The target is a Roadblock/LAMTOR2 domain-containing protein from Thermofilum, possibly a single domain of it, with this sequence: MLLSAAGNKARVVVMETALKAVLSRARGFKALAVVRGKKPYVAGELDEGVLYKVDELFAFITSTFKQLKGGSVRVILAEYEGRGLVFVKLGFESYMVALYTDLPLGAAYYEARRMAREIAPLLGVI

The starting design is a minibinder of 63 residues: SKKSKTKEINFIIELEKPLSKEDLEKLKKVMKEKSLEVVGDREKFFPLEPNIIIITASPIFIS

The predicted pose of the binder on its target:
């Protein structure tokens, strides 16, 4: 499928362009990534090594909270010294990661949820 | 008391379903096993989201 390679490049461009637009409208957010089936799409400065560690962290957190009767984890936000990481489950084997600085905890949470709502439909198009 | 500067990590955790009080205590125990002592566990004011947990934790040094 030679057209598949060209189609994949176009999909990466479309997704990363959309992520860049979403990130530009998100006050206080410095980077945004979407992972689908272990394939990352990134806007802003987010090192690929960080993405591998986030994927491991998500798997670890999910297994840690499996015993809780709250079901699966949908969102985790962790903030330390004014810097934060937000993880949002988008669907089966897909999630969003965002990095922010200098936001109130609640504002960062609601903004990350809003970004995830804007991004989730894009996974259906690509 | 001269080392009152405790660095804290703030968590928001949204689950698929709300936790009971017993399961919240299990969560605190799990966090302590990961060297994080829960020092605050309150619903911060969000629009009514019963499946959201807000935790403030301090790293545990060997003590």
């Amino acid at each position: 499928m030679l057209l598949s390679a060209a189609g994949n490049k176009a999909r990466v461009v479309v997704m990363e362009t959309a992520l860049k637009a979403v990130l530009s409208r998100a006050r206080g957010f410095k980077a945004l990534a979407v992972v689908r089936g272990k394939k990352p799409y990134v806007a802003g400065e987010l090192d690929e090594g960080v993405l591998y560690k986030v994927d491991e962290l998500f798997a670890f957190i999910t297994s840690t909270f499996k015993q809780l009767k709250g079901g699966s984890v949908r969102v985790i936000l962790a903030e330390y010294e004014g810097r934060g990481l937000v993880f949002v489950k988008l669907g089966f084997e897909s999630y969003m990661v965002a990095l922010y600085t200098d936001l109130p905890l609640g504002a960062a949470y609601y903004e990350a949820r809003r970004m995830a709502r804007e991004i989730a439909p894009l996974l259906g198009v690509i | 008391s001269k080392k009152s500067k405790t660095k804290e990590i703030n968590f928001i955790i949204e689950l698929e379903k709300p936790l009971s009080k017993e399961d919240l205590e299990k969560l605190k125990k799990v966090m302590k096993e990961k060297s994080l002592e829960v020092v605050g566990d309150r619903e911060k004011f969000f629009p009514l989201e019963p499946n959201i947990i807000i935790i403030t934790a301090s790293p545990i040094f060997i003590s």

The site has helical parts (Phe60, Ile61, Thr64, Phe65, Gln67, Leu68, Leu105, Tyr109 and Arg113), a strand from Arg74 to Tyr80, and a loop from Lys69 to Val73. The binder's first strand pairs with that target strand through backbone hydrogen bonds, while its helix lies against the target's Phe60 to Leu68. Every residue discussed here with a number below 60 belongs to the binder, and the rest belong to the target.

Nothing has been tested at the bench: all structures and effects on binding are computed. Each candidate adds one or more swaps to the baseline, the best design so far, and is compared with it.

The first candidate changes leucine 15 to valine and proline 47 to phenylalanine, a pair predicted to be harmless, though no gain. Val15 keeps the target's Val73 and trades Gly70 for Phe65 and Ser72, while Phe47 loses proline's contact with Tyr110. Gains and losses may roughly cancel. The baseline stays.

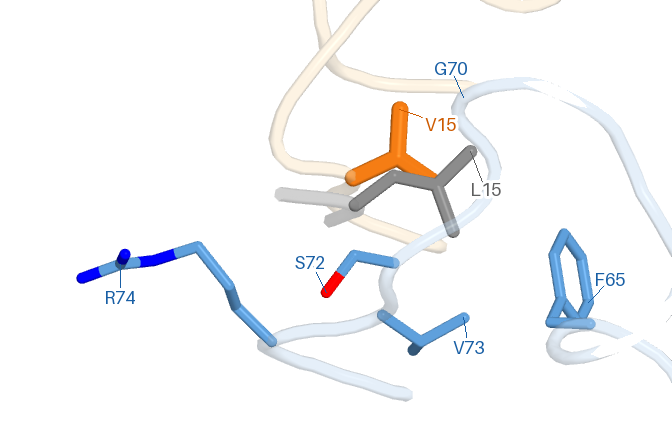
Leucine 15 to valine near target Phe65, Gly70, Ser72 and Val73, with the old side chain gray, the new one orange and the target's residues blue. Only one of the repeated predictions is pictured each time, with dashes for its possible hydrogen bonds; only those that persist from model to model count as bonds in the text.

Changing leucine 27 to glutamine and phenylalanine 46 to leucine is also predicted to be harmless. Gln27, in the binder's helix, still lies against the target's Phe65 and Leu68 and adds a hydrogen bond to Thr64. Leu46 only grazes Tyr110, where phenylalanine rested on both Tyr109 and Tyr110. With no net benefit, neither swap is kept.

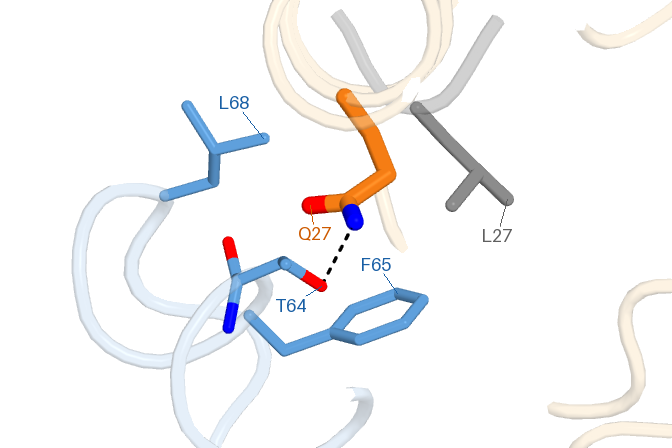
Leucine 27 to glutamine, with target Thr64, Phe65 and Leu68.

Next come asparagine 10 to phenylalanine, phenylalanine 46 to glutamate and glutamate 49 to isoleucine, together predicted to be very harmful. Phe10 keeps the backbone bond to the target's Glu79 but leaves Leu105. Glu46 gives up the packing on Tyr109 and Tyr110, and Ile49 cannot form the salt bridge to Arg113. All three retreat from the same helical stretch of the target, which may explain the size of the loss.

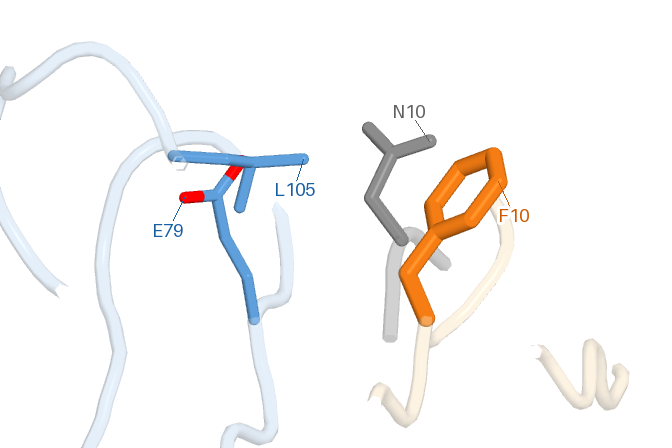
Asparagine 10 to phenylalanine beside target Glu79 and Leu105.

The single swap of aspartate 23 to asparagine is predicted to be helpful. In the binder's helix, Asp23 touched the target's Leu68 and Lys69 and hydrogen bonded to the Lys69 backbone. Asn23 rests on Leu68 and bonds to that residue's backbone instead. An amide can donate a hydrogen bond to a backbone carbonyl, as a carboxylate cannot, and probably sits more easily beside a leucine. This candidate becomes the baseline.

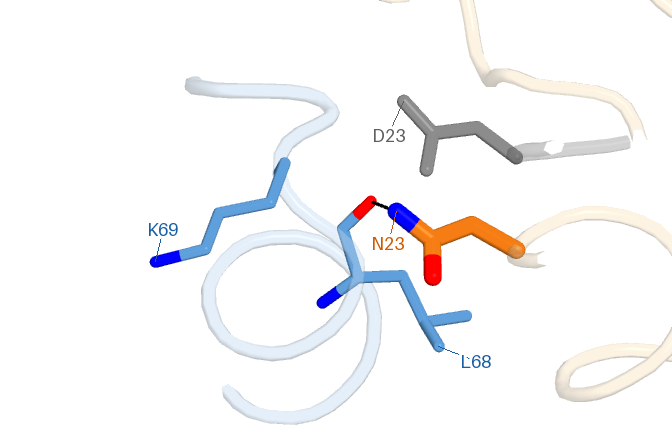
Aspartate 23 to asparagine, with target Leu68 and Lys69.

Phenylalanine 11 to histidine, lysine 17 to arginine and lysine 34 to arginine are predicted to be very harmful as a set. The new residues keep the old partners on the target: Ala78, Gly70 and Phe60, respectively. Elsewhere, Lys7 leaves Tyr80 and Ile12 leaves Tyr109, although Phe46 gains contact there. These shifts do not readily explain so large a drop, and the set is discarded.

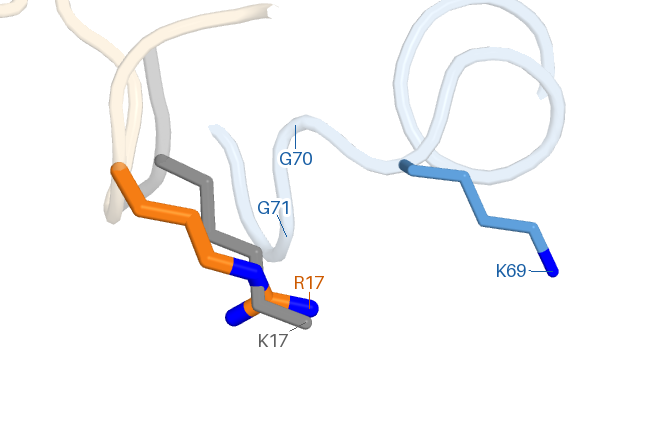
Lysine 17 to arginine near target Lys69, Gly70 and Gly71.

Pairing valine 30 to phenylalanine with aspartate 41 to isoleucine is predicted to be helpful. Val30 hardly reached the target's Thr64, whereas the larger ring extends from the binder's helix to both Thr64 and Phe60. Position 41 makes no lasting target contact either way. Added packing is the likelier cause, but the swaps are not tested apart, and both enter the baseline.

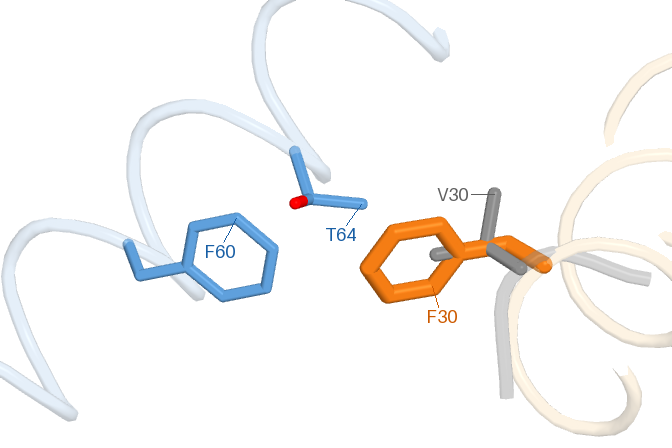
Valine 30 to phenylalanine, with target Phe60 and Thr64.

On its own, glutamate 14 to serine is predicted to be very harmful. Glu14, in the pairing strand, lies against the target's Arg74 and Val75 and hydrogen bonds to Tyr109. Serine keeps the backbone pairing and Val75, but loses the Arg74 packing and the Tyr109 bond, presumably for lack of reach. The neighboring Glu16 and Lys17 also lose their backbone bonds to Gly70. Glutamate stays.

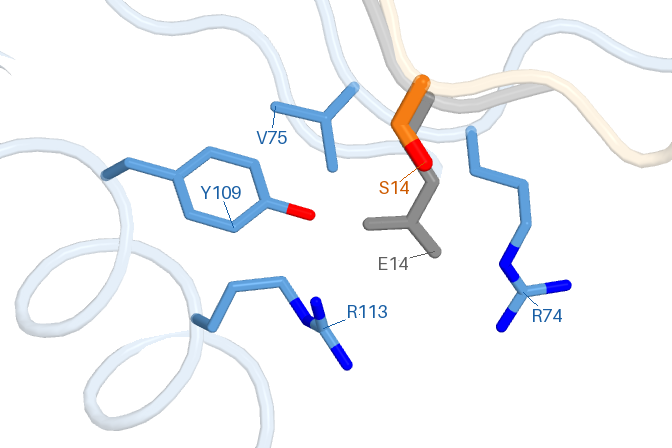
Glutamate 14 to serine among target Arg74, Val75, Tyr109 and Arg113.

Another candidate combines leucine 15 to methionine, lysine 17 to arginine and phenylalanine 45 to leucine, and is predicted to be helpful. Leu15 touched the target's Phe65, Gly70 and Val73, while Met15 touches only Phe65. However, Ile13 now reaches Ile61 and Val73, and Phe30 reaches Gln67. Arg17 holds Gly70 as lysine did, and position 45 stays off the target. Flexible methionine may let its neighbors settle closer, though this candidate cannot assign the credit. All three swaps join the baseline.

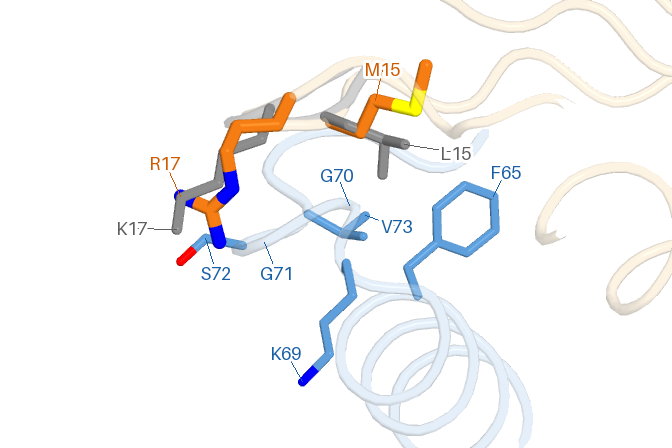
Leucine 15 to methionine and lysine 17 to arginine, with target Phe65 and the loop from Lys69 to Val73.

Isoleucine 9 to leucine, isoleucine 12 to tryptophan and leucine 19 to isoleucine make a combination predicted to be very harmful. Leu9 still meets the target's Tyr80. Trp12 keeps Leu105 and Tyr109 and adds Gly106, but its side chain leaves Leu77, and Ile19 keeps Phe65 but loses Leu68. Ile13 also slips from Ile61 and Val73. The bulky ring may disturb the strand's fit, although it is not the only suspect.

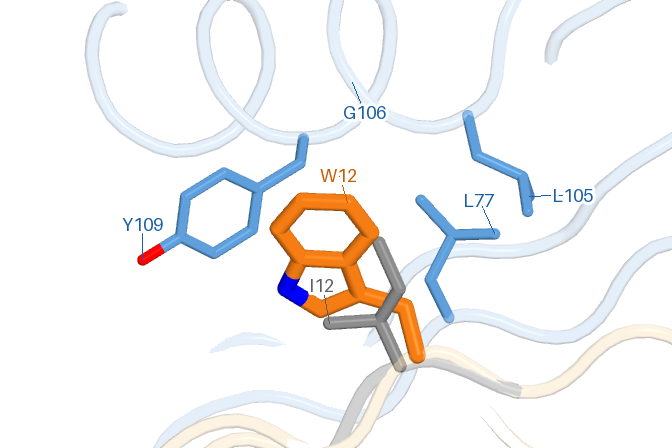
Isoleucine 12 to tryptophan, with target Leu77, Leu105, Gly106 and Tyr109.

Changing asparagine 10 to tyrosine, isoleucine 12 to leucine and isoleucine 13 to lysine is likewise predicted to be very harmful. No reliable bound arrangement emerges, so there are no new contacts to read. Lysine would bring a charge into the hydrophobic patch of the target's Ile61, Phe65 and Val73, one plausible cause.

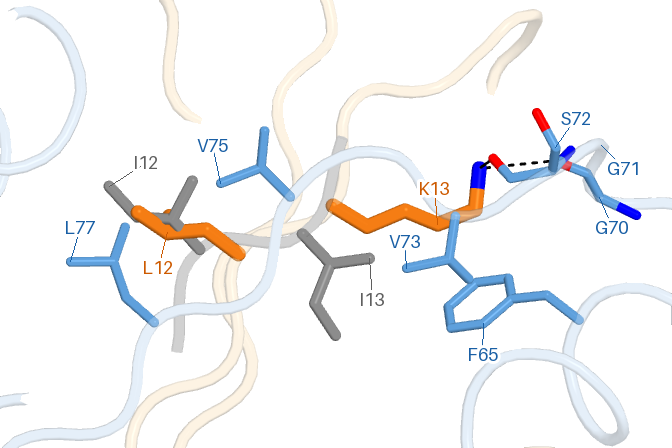
Isoleucine 13 to lysine and isoleucine 12 to leucine near target Phe65, Val73, Val75 and Leu77.

Isoleucine 13 to methionine, made alone, is predicted to be very harmful. Met13 retains the target's Phe65 but loses Ile61 and Val73, and the binder's Ile53 comes away from Phe65. Both side chains are hydrophobic, so shape probably matters: isoleucine's branch favors a strand and seems to fill this patch better. Ile13 remains.

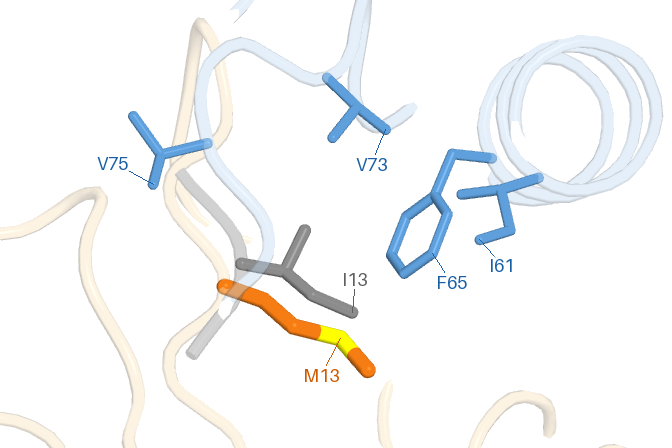
Isoleucine 13 to methionine among target Ile61, Phe65, Val73 and Val75.

For leucine 19 to tyrosine, the predicted effect is harmful. From the loop before the binder's helix, Leu19 nestles against the target's Phe65 and Leu68. Tyrosine merely brushes Phe65, and both Asn23 and Ile13 lose packing. The ring seems a poor fit for this corner, so leucine is retained.

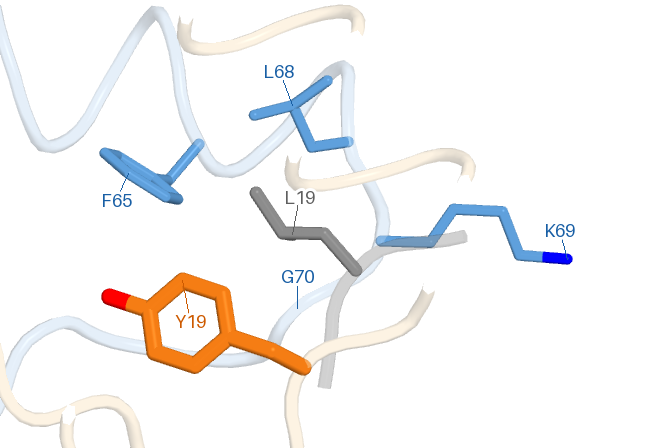
Leucine 19 to tyrosine, with target Phe65, Leu68, Lys69 and Gly70.

Returning methionine 15 to leucine, along with arginine 42 to leucine, is predicted to be harmful. Leu15 regains the target's Gly70 and Val73, but Ile13 loses Ile61 and Val73 and Phe30 loses Gln67, the very contacts that arrived with methionine. Position 42 has no stable target contact before or after. The baseline is unchanged.

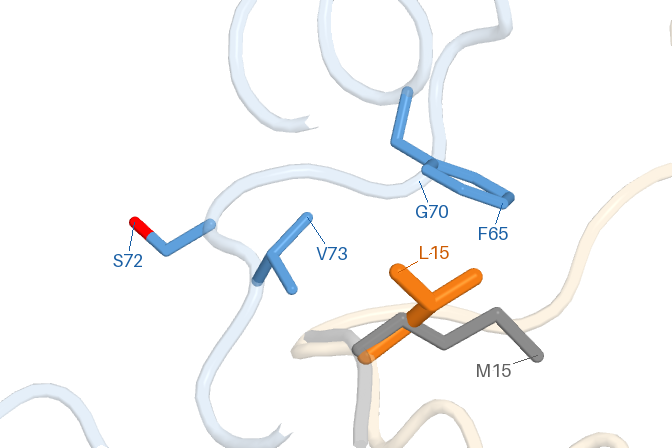
Methionine 15 to leucine near target Phe65, Gly70, Ser72 and Val73.

Lysine 7 to glutamate, phenylalanine 11 to glutamine and glutamate 14 to leucine are together predicted to be very harmful. The binder cannot be placed with confidence. The old side chains engaged the target's Tyr80, Ala78, Val75 and Tyr109, and leucine cannot supply the hydrogen bond to Tyr109, but no single swap can be blamed.

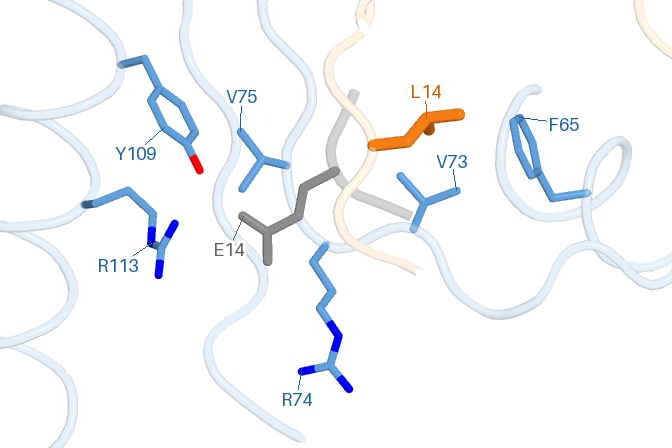
Glutamate 14 to leucine, with target Arg74, Val75, Tyr109 and Arg113.

Taking arginine 17 to lysine and proline 59 to valine is predicted to be harmful. Lys17 loses arginine's backbone bond and packing at the target's Gly70, and Ile13 again leaves Ile61 and Val73. Position 59 stays clear of the target. Lysine held Gly70 in earlier baselines, so the cause is uncertain, and neither swap is adopted.

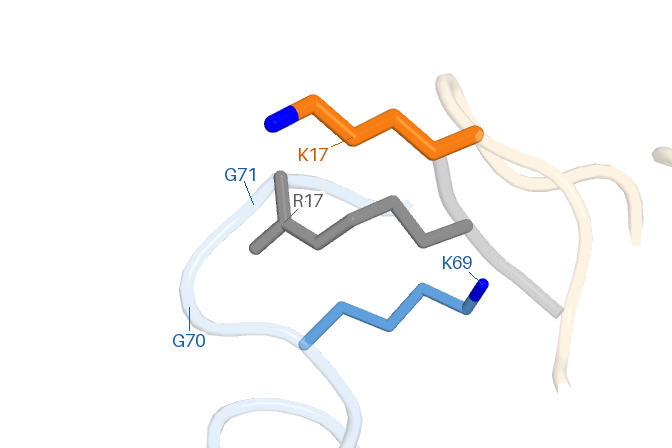
Arginine 17 to lysine beside target Lys69, Gly70 and Gly71.

Tried by itself, arginine 42 to leucine is predicted to be harmless. Neither side chain engages the target, and the baseline stays. This suggests that the earlier loss, when this swap accompanied methionine 15 to leucine, came mainly from removing the methionine.

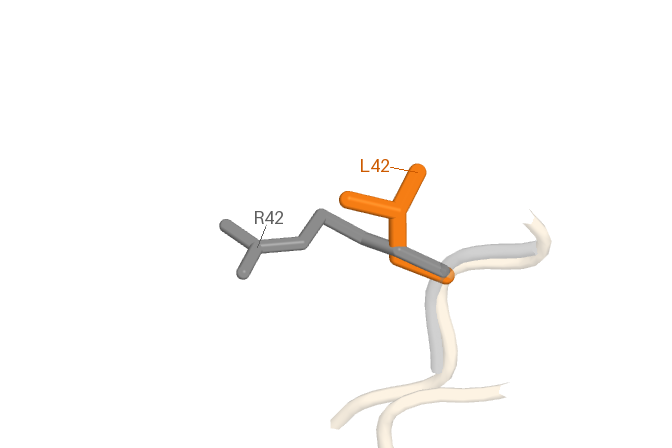
Arginine 42 to leucine, with no target residue close enough to be drawn.

With glutamate 14 to isoleucine and glutamate 16 to asparagine, the result is predicted to be very harmful. The modelled complex is too uncertain to show new contacts. Glu14 bonded to the target's Tyr109 and Glu16 to the backbone at Gly70 and Ser72, so both anchors may be disturbed. The result fits a need for glutamate at 14 without isolating it.

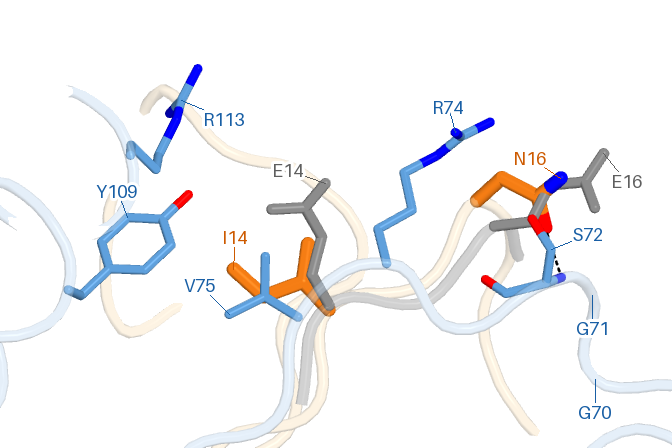
Glutamate 14 to isoleucine and glutamate 16 to asparagine, with target Gly70, Ser72, Arg74 and Tyr109.

Isoleucine 9 to histidine, isoleucine 13 to valine and leucine 27 to lysine form a set predicted to be very harmful, again without a trustworthy placement. Valine may underfill the patch at the target's Ile61, Phe65 and Val73, lysine would put a charge by Phe65 and Leu68, and histidine alters the partner of Tyr80. Their shares cannot be separated, and none is kept.

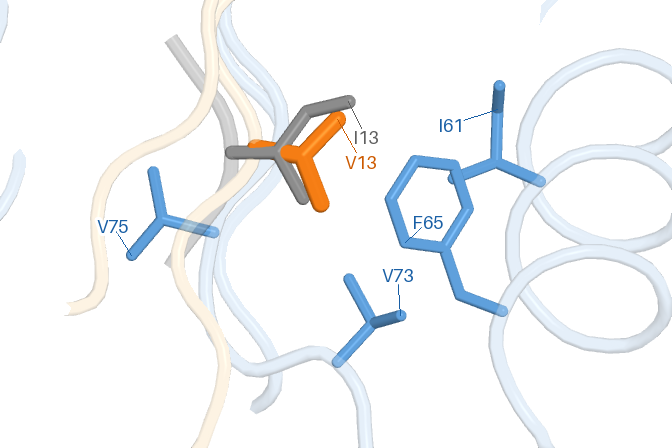
Isoleucine 13 to valine among target Ile61, Phe65, Val73 and Val75.

The best design overall carries Met15, Arg17, Asn23, Phe30, Ile41 and Leu45. It is predicted to be far better than the start, with a confidently modelled interface, and its sequence is: SKKSKTKEINFIIEMERPLSKENLEKLKKFMKEKSLEVVGIREKLFPLEPNIIIITASPIFIS

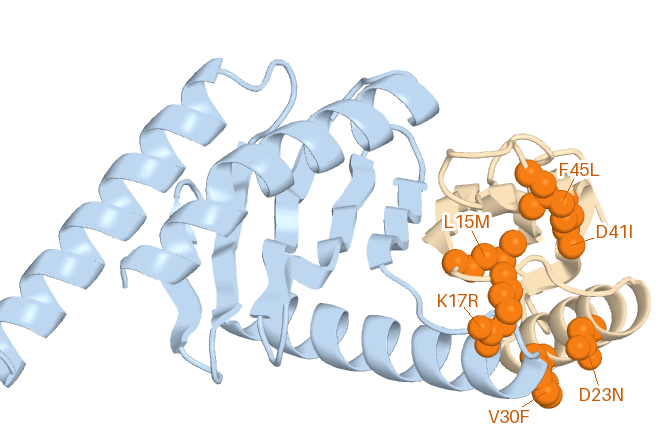
The whole final complex, with the target pale blue, the binder pale orange and the side chains that differ from the start as orange spheres.

For this target, the predictions favor a binder strand that pairs with Arg74 to Glu79 and continues into backbone bonds with Gly70 and Ser72. The best supported side chains are branched Ile13 against the target's Ile61, Phe65 and Val73, and long, polar Glu14 reaching Tyr109. Around the target's Phe65 and Leu68, they favor flexible Met15, aliphatic Leu19 and a neutral amide at 23. A large hydrophobic residue at 30 and isoleucine at 12 also appear suitable, though neither is tested alone.

The predictions argue against shortening the side chain at 14, losing isoleucine's shape at 13 and placing tyrosine at 19. Less certainly, they discourage bulk at 12, charges against the hydrophobic patch, and shedding contacts with the target's Leu105, Tyr109 and Arg113 all at once.